A nanobody on the helical face of an anti-sigma factor antagonist

The surface this nanobody covered was formed by neighboring helices and a short loop of a Streptomyces anti-sigma factor antagonist. It combined leucine and methionine side chains with small polar residues, exposed backbone and a few arginines.

The target sequence, which may be one domain of the protein: MVAQVVAQEGGADVVALVGEIDYDSAQVFSDCLLDRLADAAGGEGGPRPCRVVLDLSAMGFMDSYGLSRVLAHERLLRASGGWLRLAAPHGQTRRLLETTGMEDVLPVHPDVPSALAGADRPGPAESL

The starting nanobody: EVQLVESGGGLVQAGGSLRLSCVASGITVEDAILAWYRQPPGNERDWVATIVGEFINYADSVKGRFTVSRDNAKNTLYLQMNSLEPEDTATYYCWDFGTDIWGQGTLVTVSS

Residues are numbered sequentially along each chain, with no antibody numbering scheme. All structures and binding outcomes here were computed, and no affinity measurement backs them.

At the start, the nanobody's CDR1 and CDR2 loops met the target helix running from Ser64 to Arg75. CDR3 lay against the helix carrying Gln92 to Thr100, with framework residues alongside. Each variant added one mutation to the current lead, initially this starting design, and was compared with it.

Tyrosine in place of Phe97, in CDR3, was predicted to destabilize the complex severely. The phenylalanine had rested against the target's Gln92, Arg95 and Leu96, but the variant could not be placed with confidence. Tyrosine adds only a hydroxyl, which may have found neither room nor a partner there.

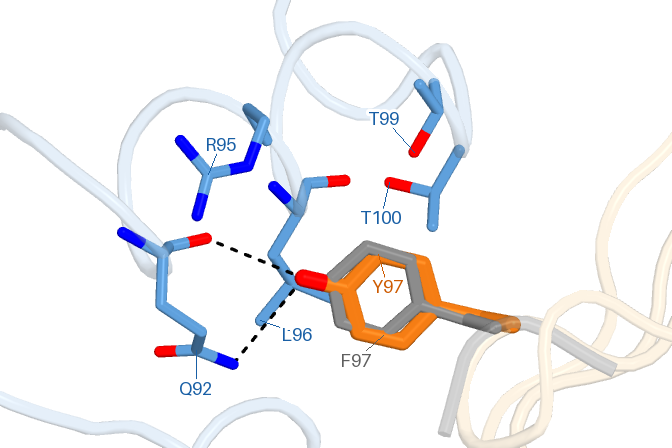
Tyrosine in place of Phe97 near the target's Gln92, Arg95 and Leu96, with the old side chain gray, the new one orange and target residues blue. These views use one predicted model apiece and draw its polar contacts as dashes; the description keeps to bonds found in a majority of the models.

Arginine in place of Gly53, in CDR2, was expected to hurt badly. The glycine had only grazed the target's Ser68, and the variant had no dependable binding geometry. A long, positive side chain may have been unwelcome on a helix that already carried the target's Arg69.

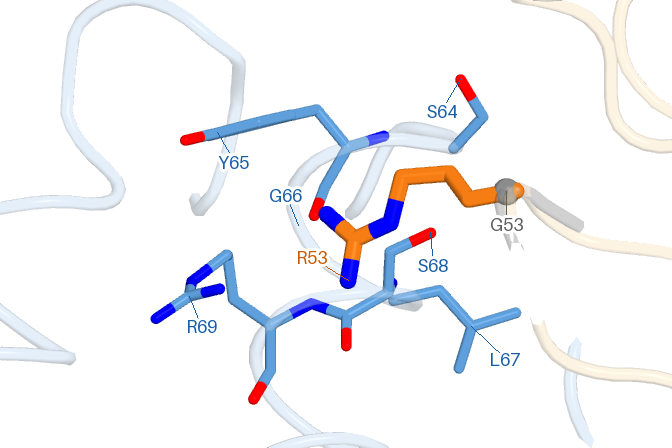
Arginine in place of Gly53, overlaid on the earlier design's pose, with target residues Ser64 to Arg69.

With leucine in place of Thr50, also in CDR2, predicted stability fell sharply. The threonine had hydrogen-bonded to the backbone of the target's Thr100 while touching that residue and Met102. Leucine is bulkier and has no hydroxyl to offer, which might explain why no reliable pose emerged.

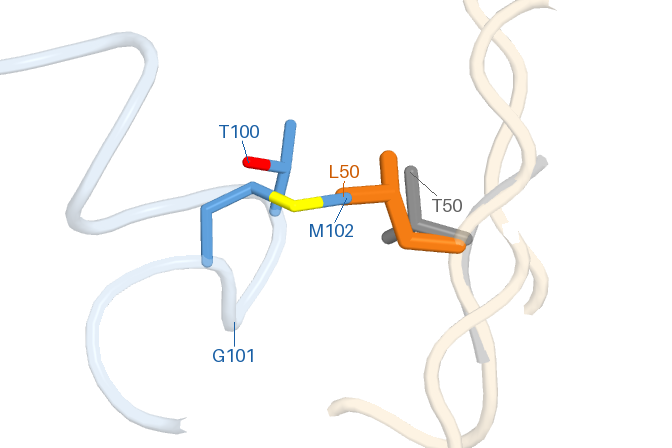
Leucine in place of Thr50, overlaid on the earlier design's pose, beside the target's Thr100, Gly101 and Met102.

Glutamate in place of the nanobody's Asp100, in CDR3, was expected to hurt considerably. The aspartate had hardly reached the target's Arg95, whereas the longer glutamate formed a salt bridge with it. The nanobody's Asn57 also gained contact with the target's Met102. These gains did not explain the result, a reminder that an attractive ion pair need not improve a design.

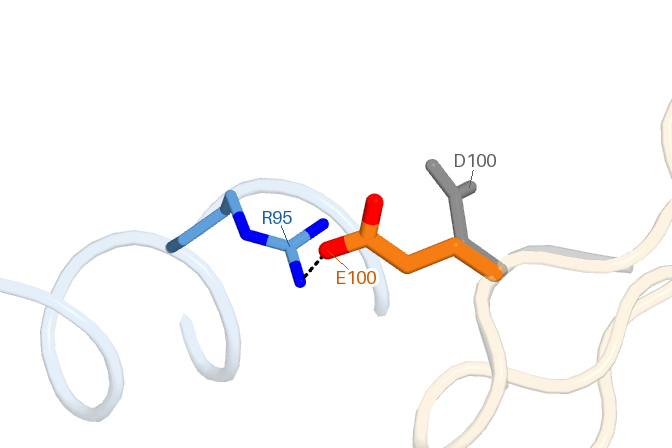
Glutamate in place of the nanobody's Asp100, with the target's Arg95.

Valine in place of Phe55 was predicted to be strongly destabilizing. This CDR2 ring had spanned the target's Ser68, Leu71, Ala72 and Arg75, across successive helical turns. The variant's position was uncertain, and valine was probably too short to cover that stretch.

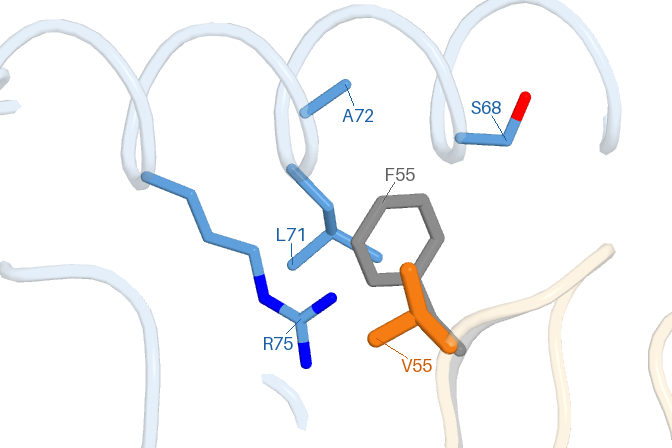
Valine in place of Phe55, with the target's Ser68, Leu71, Ala72 and Arg75.

Histidine in place of Thr50 was expected to do serious harm, and it yielded no trustworthy pose. Histidine can form hydrogen bonds, but its ring is much larger than threonine and holds its polar atoms farther out. It likely could not reproduce the short link to the backbone of the target's Thr100.

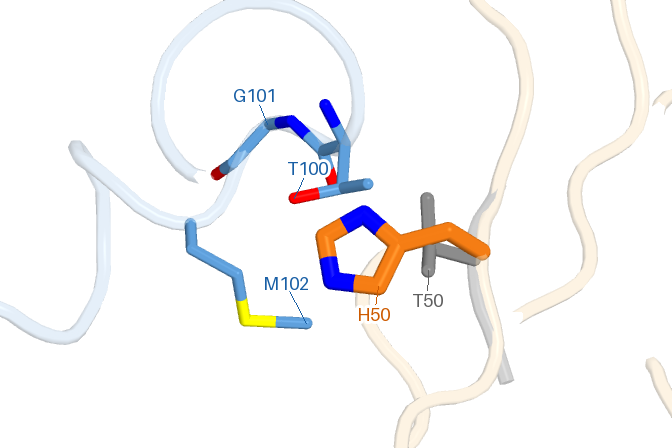
Histidine in place of Thr50, overlaid on the earlier design's pose, near the target's Thr100, Gly101 and Met102.

Leucine in place of Ile56, in CDR2, was predicted to stabilize the complex, and this variant became the current lead. Neither side chain kept a steady contact with the target, so the contacts left the gain unexplained. Moving the side-chain branch away from the backbone may have eased the loop's conformation.

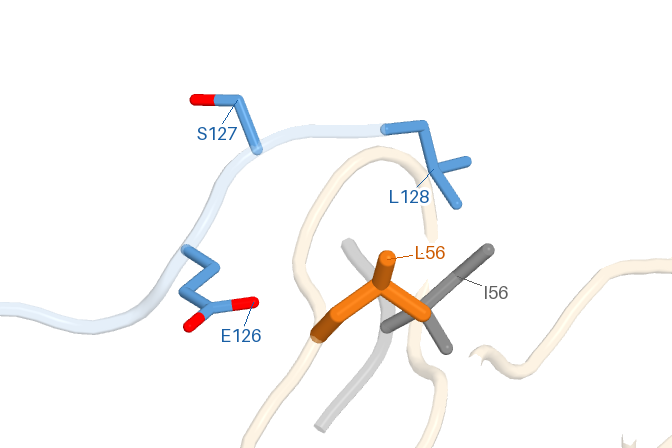
Leucine in place of Ile56, with the target's Glu126, Ser127 and Leu128.

Phenylalanine in place of Trp95, in CDR3, was expected to hurt a great deal. The tryptophan had leaned on the target's Thr99, and the smaller ring left the pose unresolved. Aromatic character alone was apparently insufficient, perhaps because the breadth of the indole filled this space or supported nearby nanobody residues.

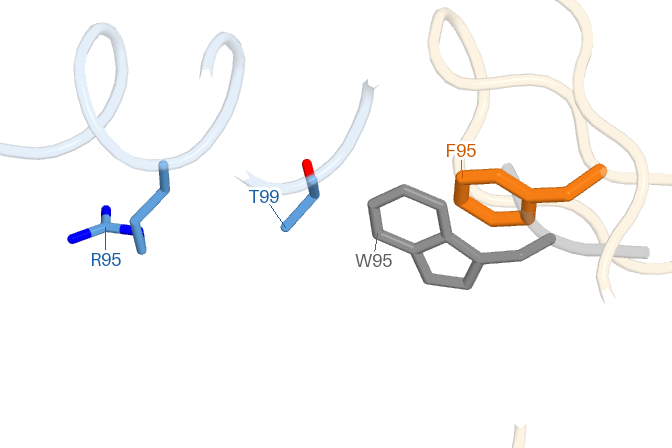
Phenylalanine in place of Trp95, with the target's Arg95 and Thr99.

Leucine in place of Phe97 brought a steep loss of predicted stability. The variant had no convincing pose, so any contact with the target's Gln92, Arg95 and Leu96 was in doubt. Together with the tyrosine result, this suggested a site suited to a flat, nonpolar ring of just phenylalanine's size.

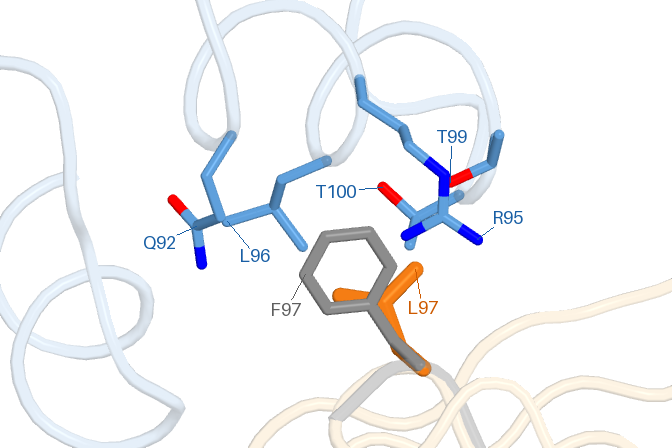
Leucine in place of Phe97, overlaid on the earlier design's pose, with the target's Gln92, Arg95 and Leu96.

Tyrosine in place of Gly53 was expected to help, and it joined Leu56 in the current lead. Where glycine had only brushed the target's Ser68, the ring lay against Ser64, Tyr65 and Ser68. It plausibly covered unused helix surface. There was evidently room here, so arginine's trouble more likely came from charge or flexibility than from bulk.

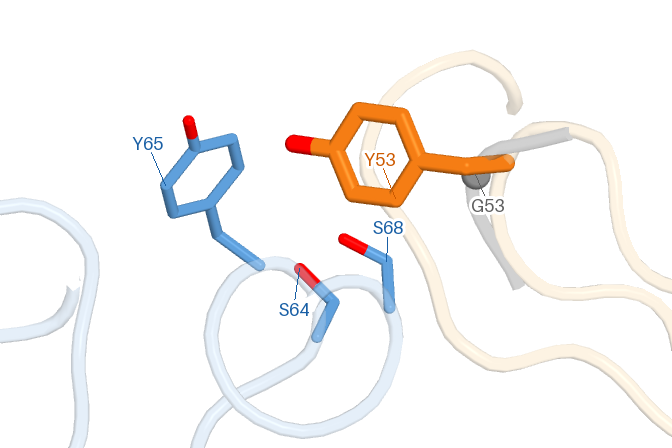
Tyrosine in place of Gly53, with the target's Ser64, Tyr65 and Ser68.

Histidine in place of the new Tyr53 left predicted stability essentially unchanged. The smaller ring still touched the target's Ser64 and Ser68, giving up Tyr65 but adding a hydrogen bond to Ser64. The loss and gain may have balanced, and tyrosine stayed in the current lead.

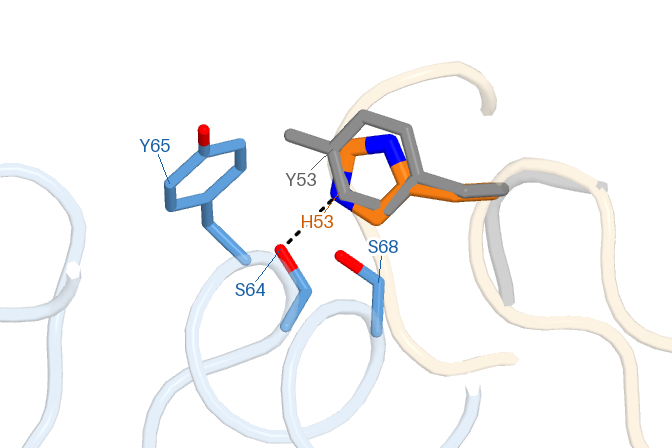
Histidine in place of Tyr53, with the target's Ser64, Tyr65 and Ser68.

Threonine in place of Asn57, in CDR2, was predicted to stabilize the complex and was carried forward. The asparagine had hydrogen-bonded to the backbone of the target's Gly101 and touched Met102. Threonine lost that bond but kept Met102 and added Val105 and Ala125, while the nanobody's Leu56 gained contact with Ser127 in the target's C-terminal tail. A compact, branched side chain seemed to suit this nonpolar patch better than an amide.

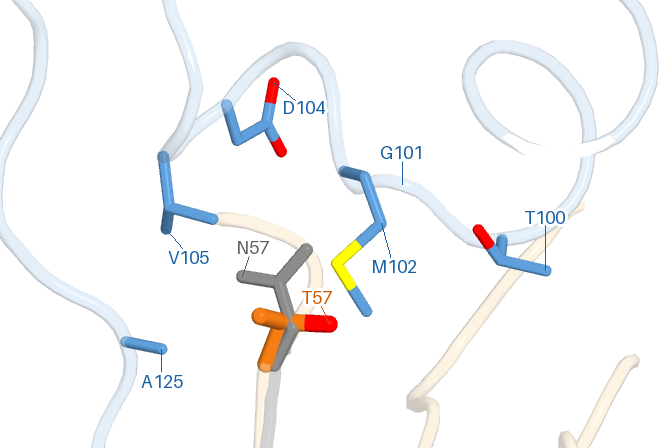
Threonine in place of Asn57, with the target's Gly101, Met102, Val105 and Ala125.

Serine in place of Thr57 was expected to hurt substantially. It retained the target's Met102 but lost Val105 and Ala125. Other links to the tail went too: the nanobody's Ile51 left Leu128, its Glu54 lost a backbone hydrogen bond to that residue, and its Phe55 left Ala125. Serine lacks only threonine's methyl group, so that group probably helped hold the tail against CDR2.

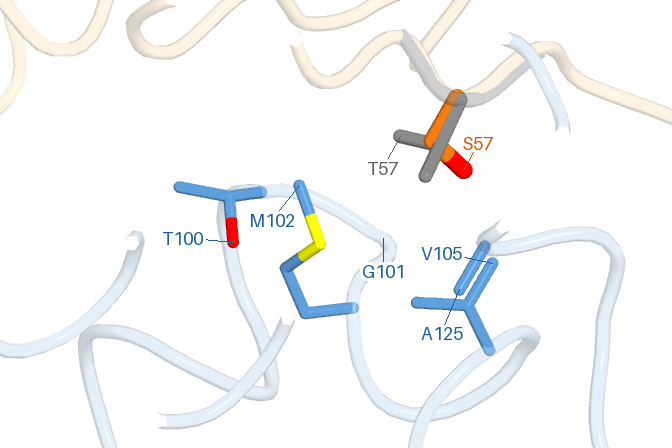
Serine in place of Thr57, with the target's Met102, Val105 and Ala125.

Serine in place of Ala32, in CDR1, was predicted to make no appreciable difference. Both residues merely skimmed the target's Ser64, and the added hydroxyl found no new partner on the target. The current lead kept alanine.

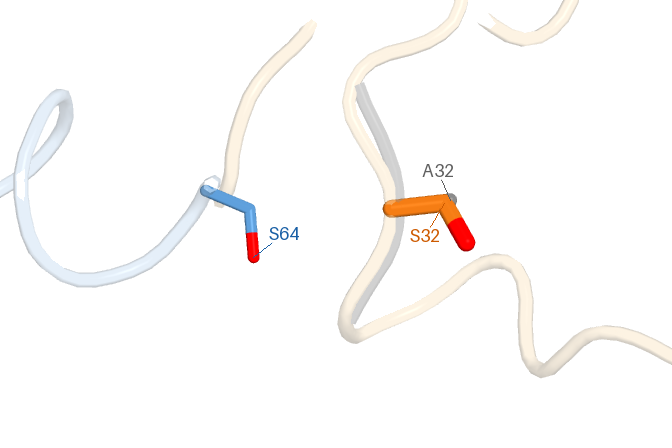
Serine in place of Ala32, with the target's Ser64.

Tryptophan in place of Leu56 was expected neither to help nor to hurt, and it was not adopted. In the current lead, the leucine lay along the target's Glu126, Ser127 and Leu128, with a backbone hydrogen bond to Glu126. Tryptophan kept only Leu128, while the nanobody's Ile51 lost that residue and its Phe55 and Thr57 lost Ala125. The contacts did not explain the even outcome, which cautioned against reading too much into any single contact with the tail.

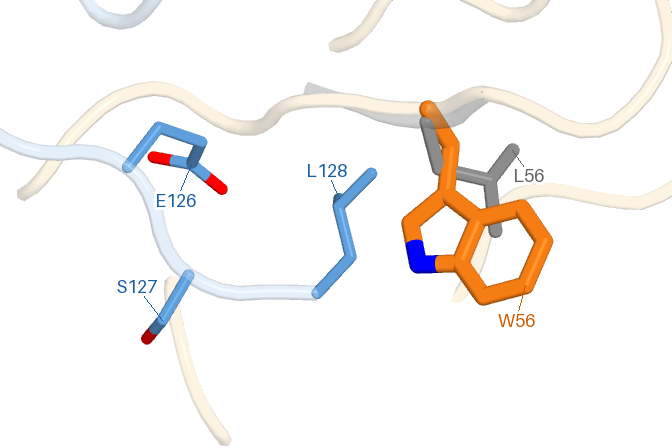
Tryptophan in place of Leu56, with the target's Glu126, Ser127 and Leu128.

Valine in place of Thr50 was predicted to destabilize the complex greatly, leaving no well-defined pose. Valine has nearly threonine's shape but swaps the hydroxyl for a methyl. Size therefore could not readily account for the loss, and the hydrogen bond to the backbone of the target's Thr100 was the likeliest missing piece, as it may have been with leucine and histidine.

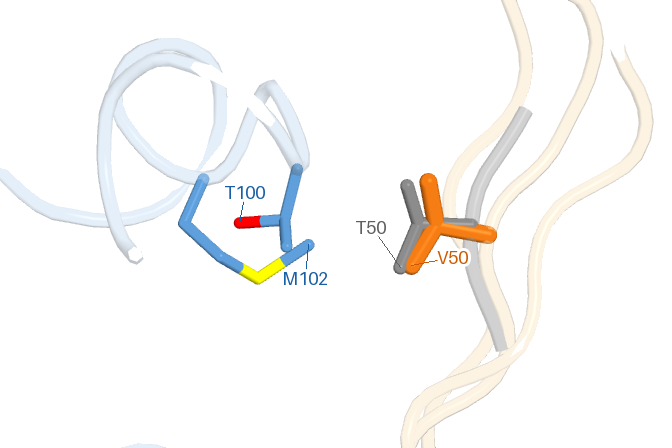
Valine in place of Thr50, with the target's Thr100 and Met102.

Serine in place of Ile33, in CDR1, was expected to hurt markedly. The isoleucine had sat between the target's Ser64 and Leu96. Serine traded that packing for side-chain and backbone hydrogen bonds to Ser64. Meanwhile the nanobody's Asp31 lost its backbone bond to Ser64, its Val52 shifted from Ser64 to Ser68, and its Leu56 let go of Ser127. The new polar contacts apparently could not replace a hydrophobic wedge between the helices.

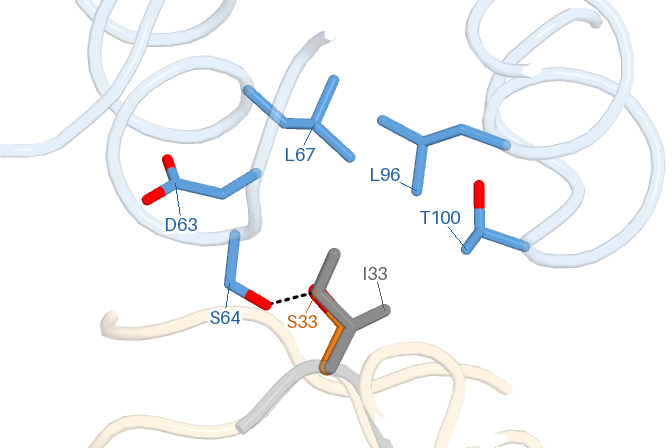
Serine in place of Ile33, with the target's Ser64, Leu67, Leu96 and Thr100.

The best design overall combined leucine in place of Ile56, tyrosine in place of Gly53 and threonine in place of Asn57, all in CDR2. It was predicted to form a much more stable complex than the starting nanobody, with a confidently modelled interface. Its CDR2 ran along the target's tail, and its Glu54 formed a salt bridge with the target's Arg69.

Its sequence: EVQLVESGGGLVQAGGSLRLSCVASGITVEDAILAWYRQPPGNERDWVATIVYEFLTYADSVKGRFTVSRDNAKNTLYLQMNSLEPEDTATYYCWDFGTDIWGQGTLVTVSS

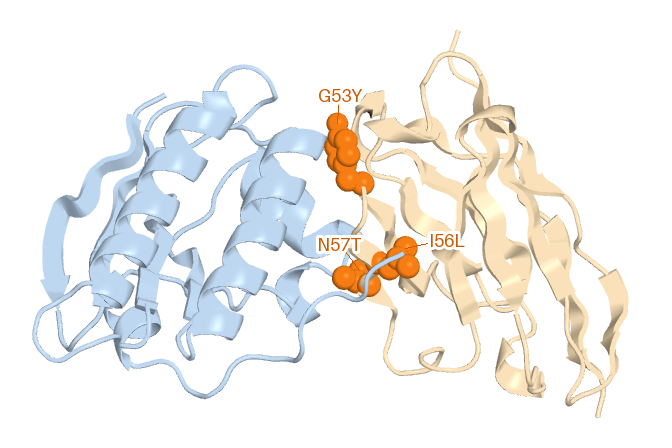
The whole final complex, with the target pale blue, the nanobody pale orange and side chains that differ from the start as orange spheres.

For this target, the predictions favored a closely fitted core. Nanobody position 33 called for a hydrophobe such as isoleucine by the target's Leu96, and position 50 for threonine, with its hydroxyl toward the backbone of the target's Thr100. Large rings also carried the interface: Phe55 along the target's Ser68 to Arg75, Trp95 against its Thr99, and Phe97 against its Gln92, Arg95 and Leu96.

Around that core, the predictions favored tyrosine or histidine at nanobody position 53, leucine or tryptophan at 56, and threonine at 57, facing the target's Met102 and Val105. Position 32 accepted alanine or serine. They argued against shrinking the core rings, adding a hydroxyl to Phe97, replacing Thr50, placing arginine at 53 or serine at 33 or 57, and lengthening the nanobody's Asp100 to glutamate for the sake of a salt bridge.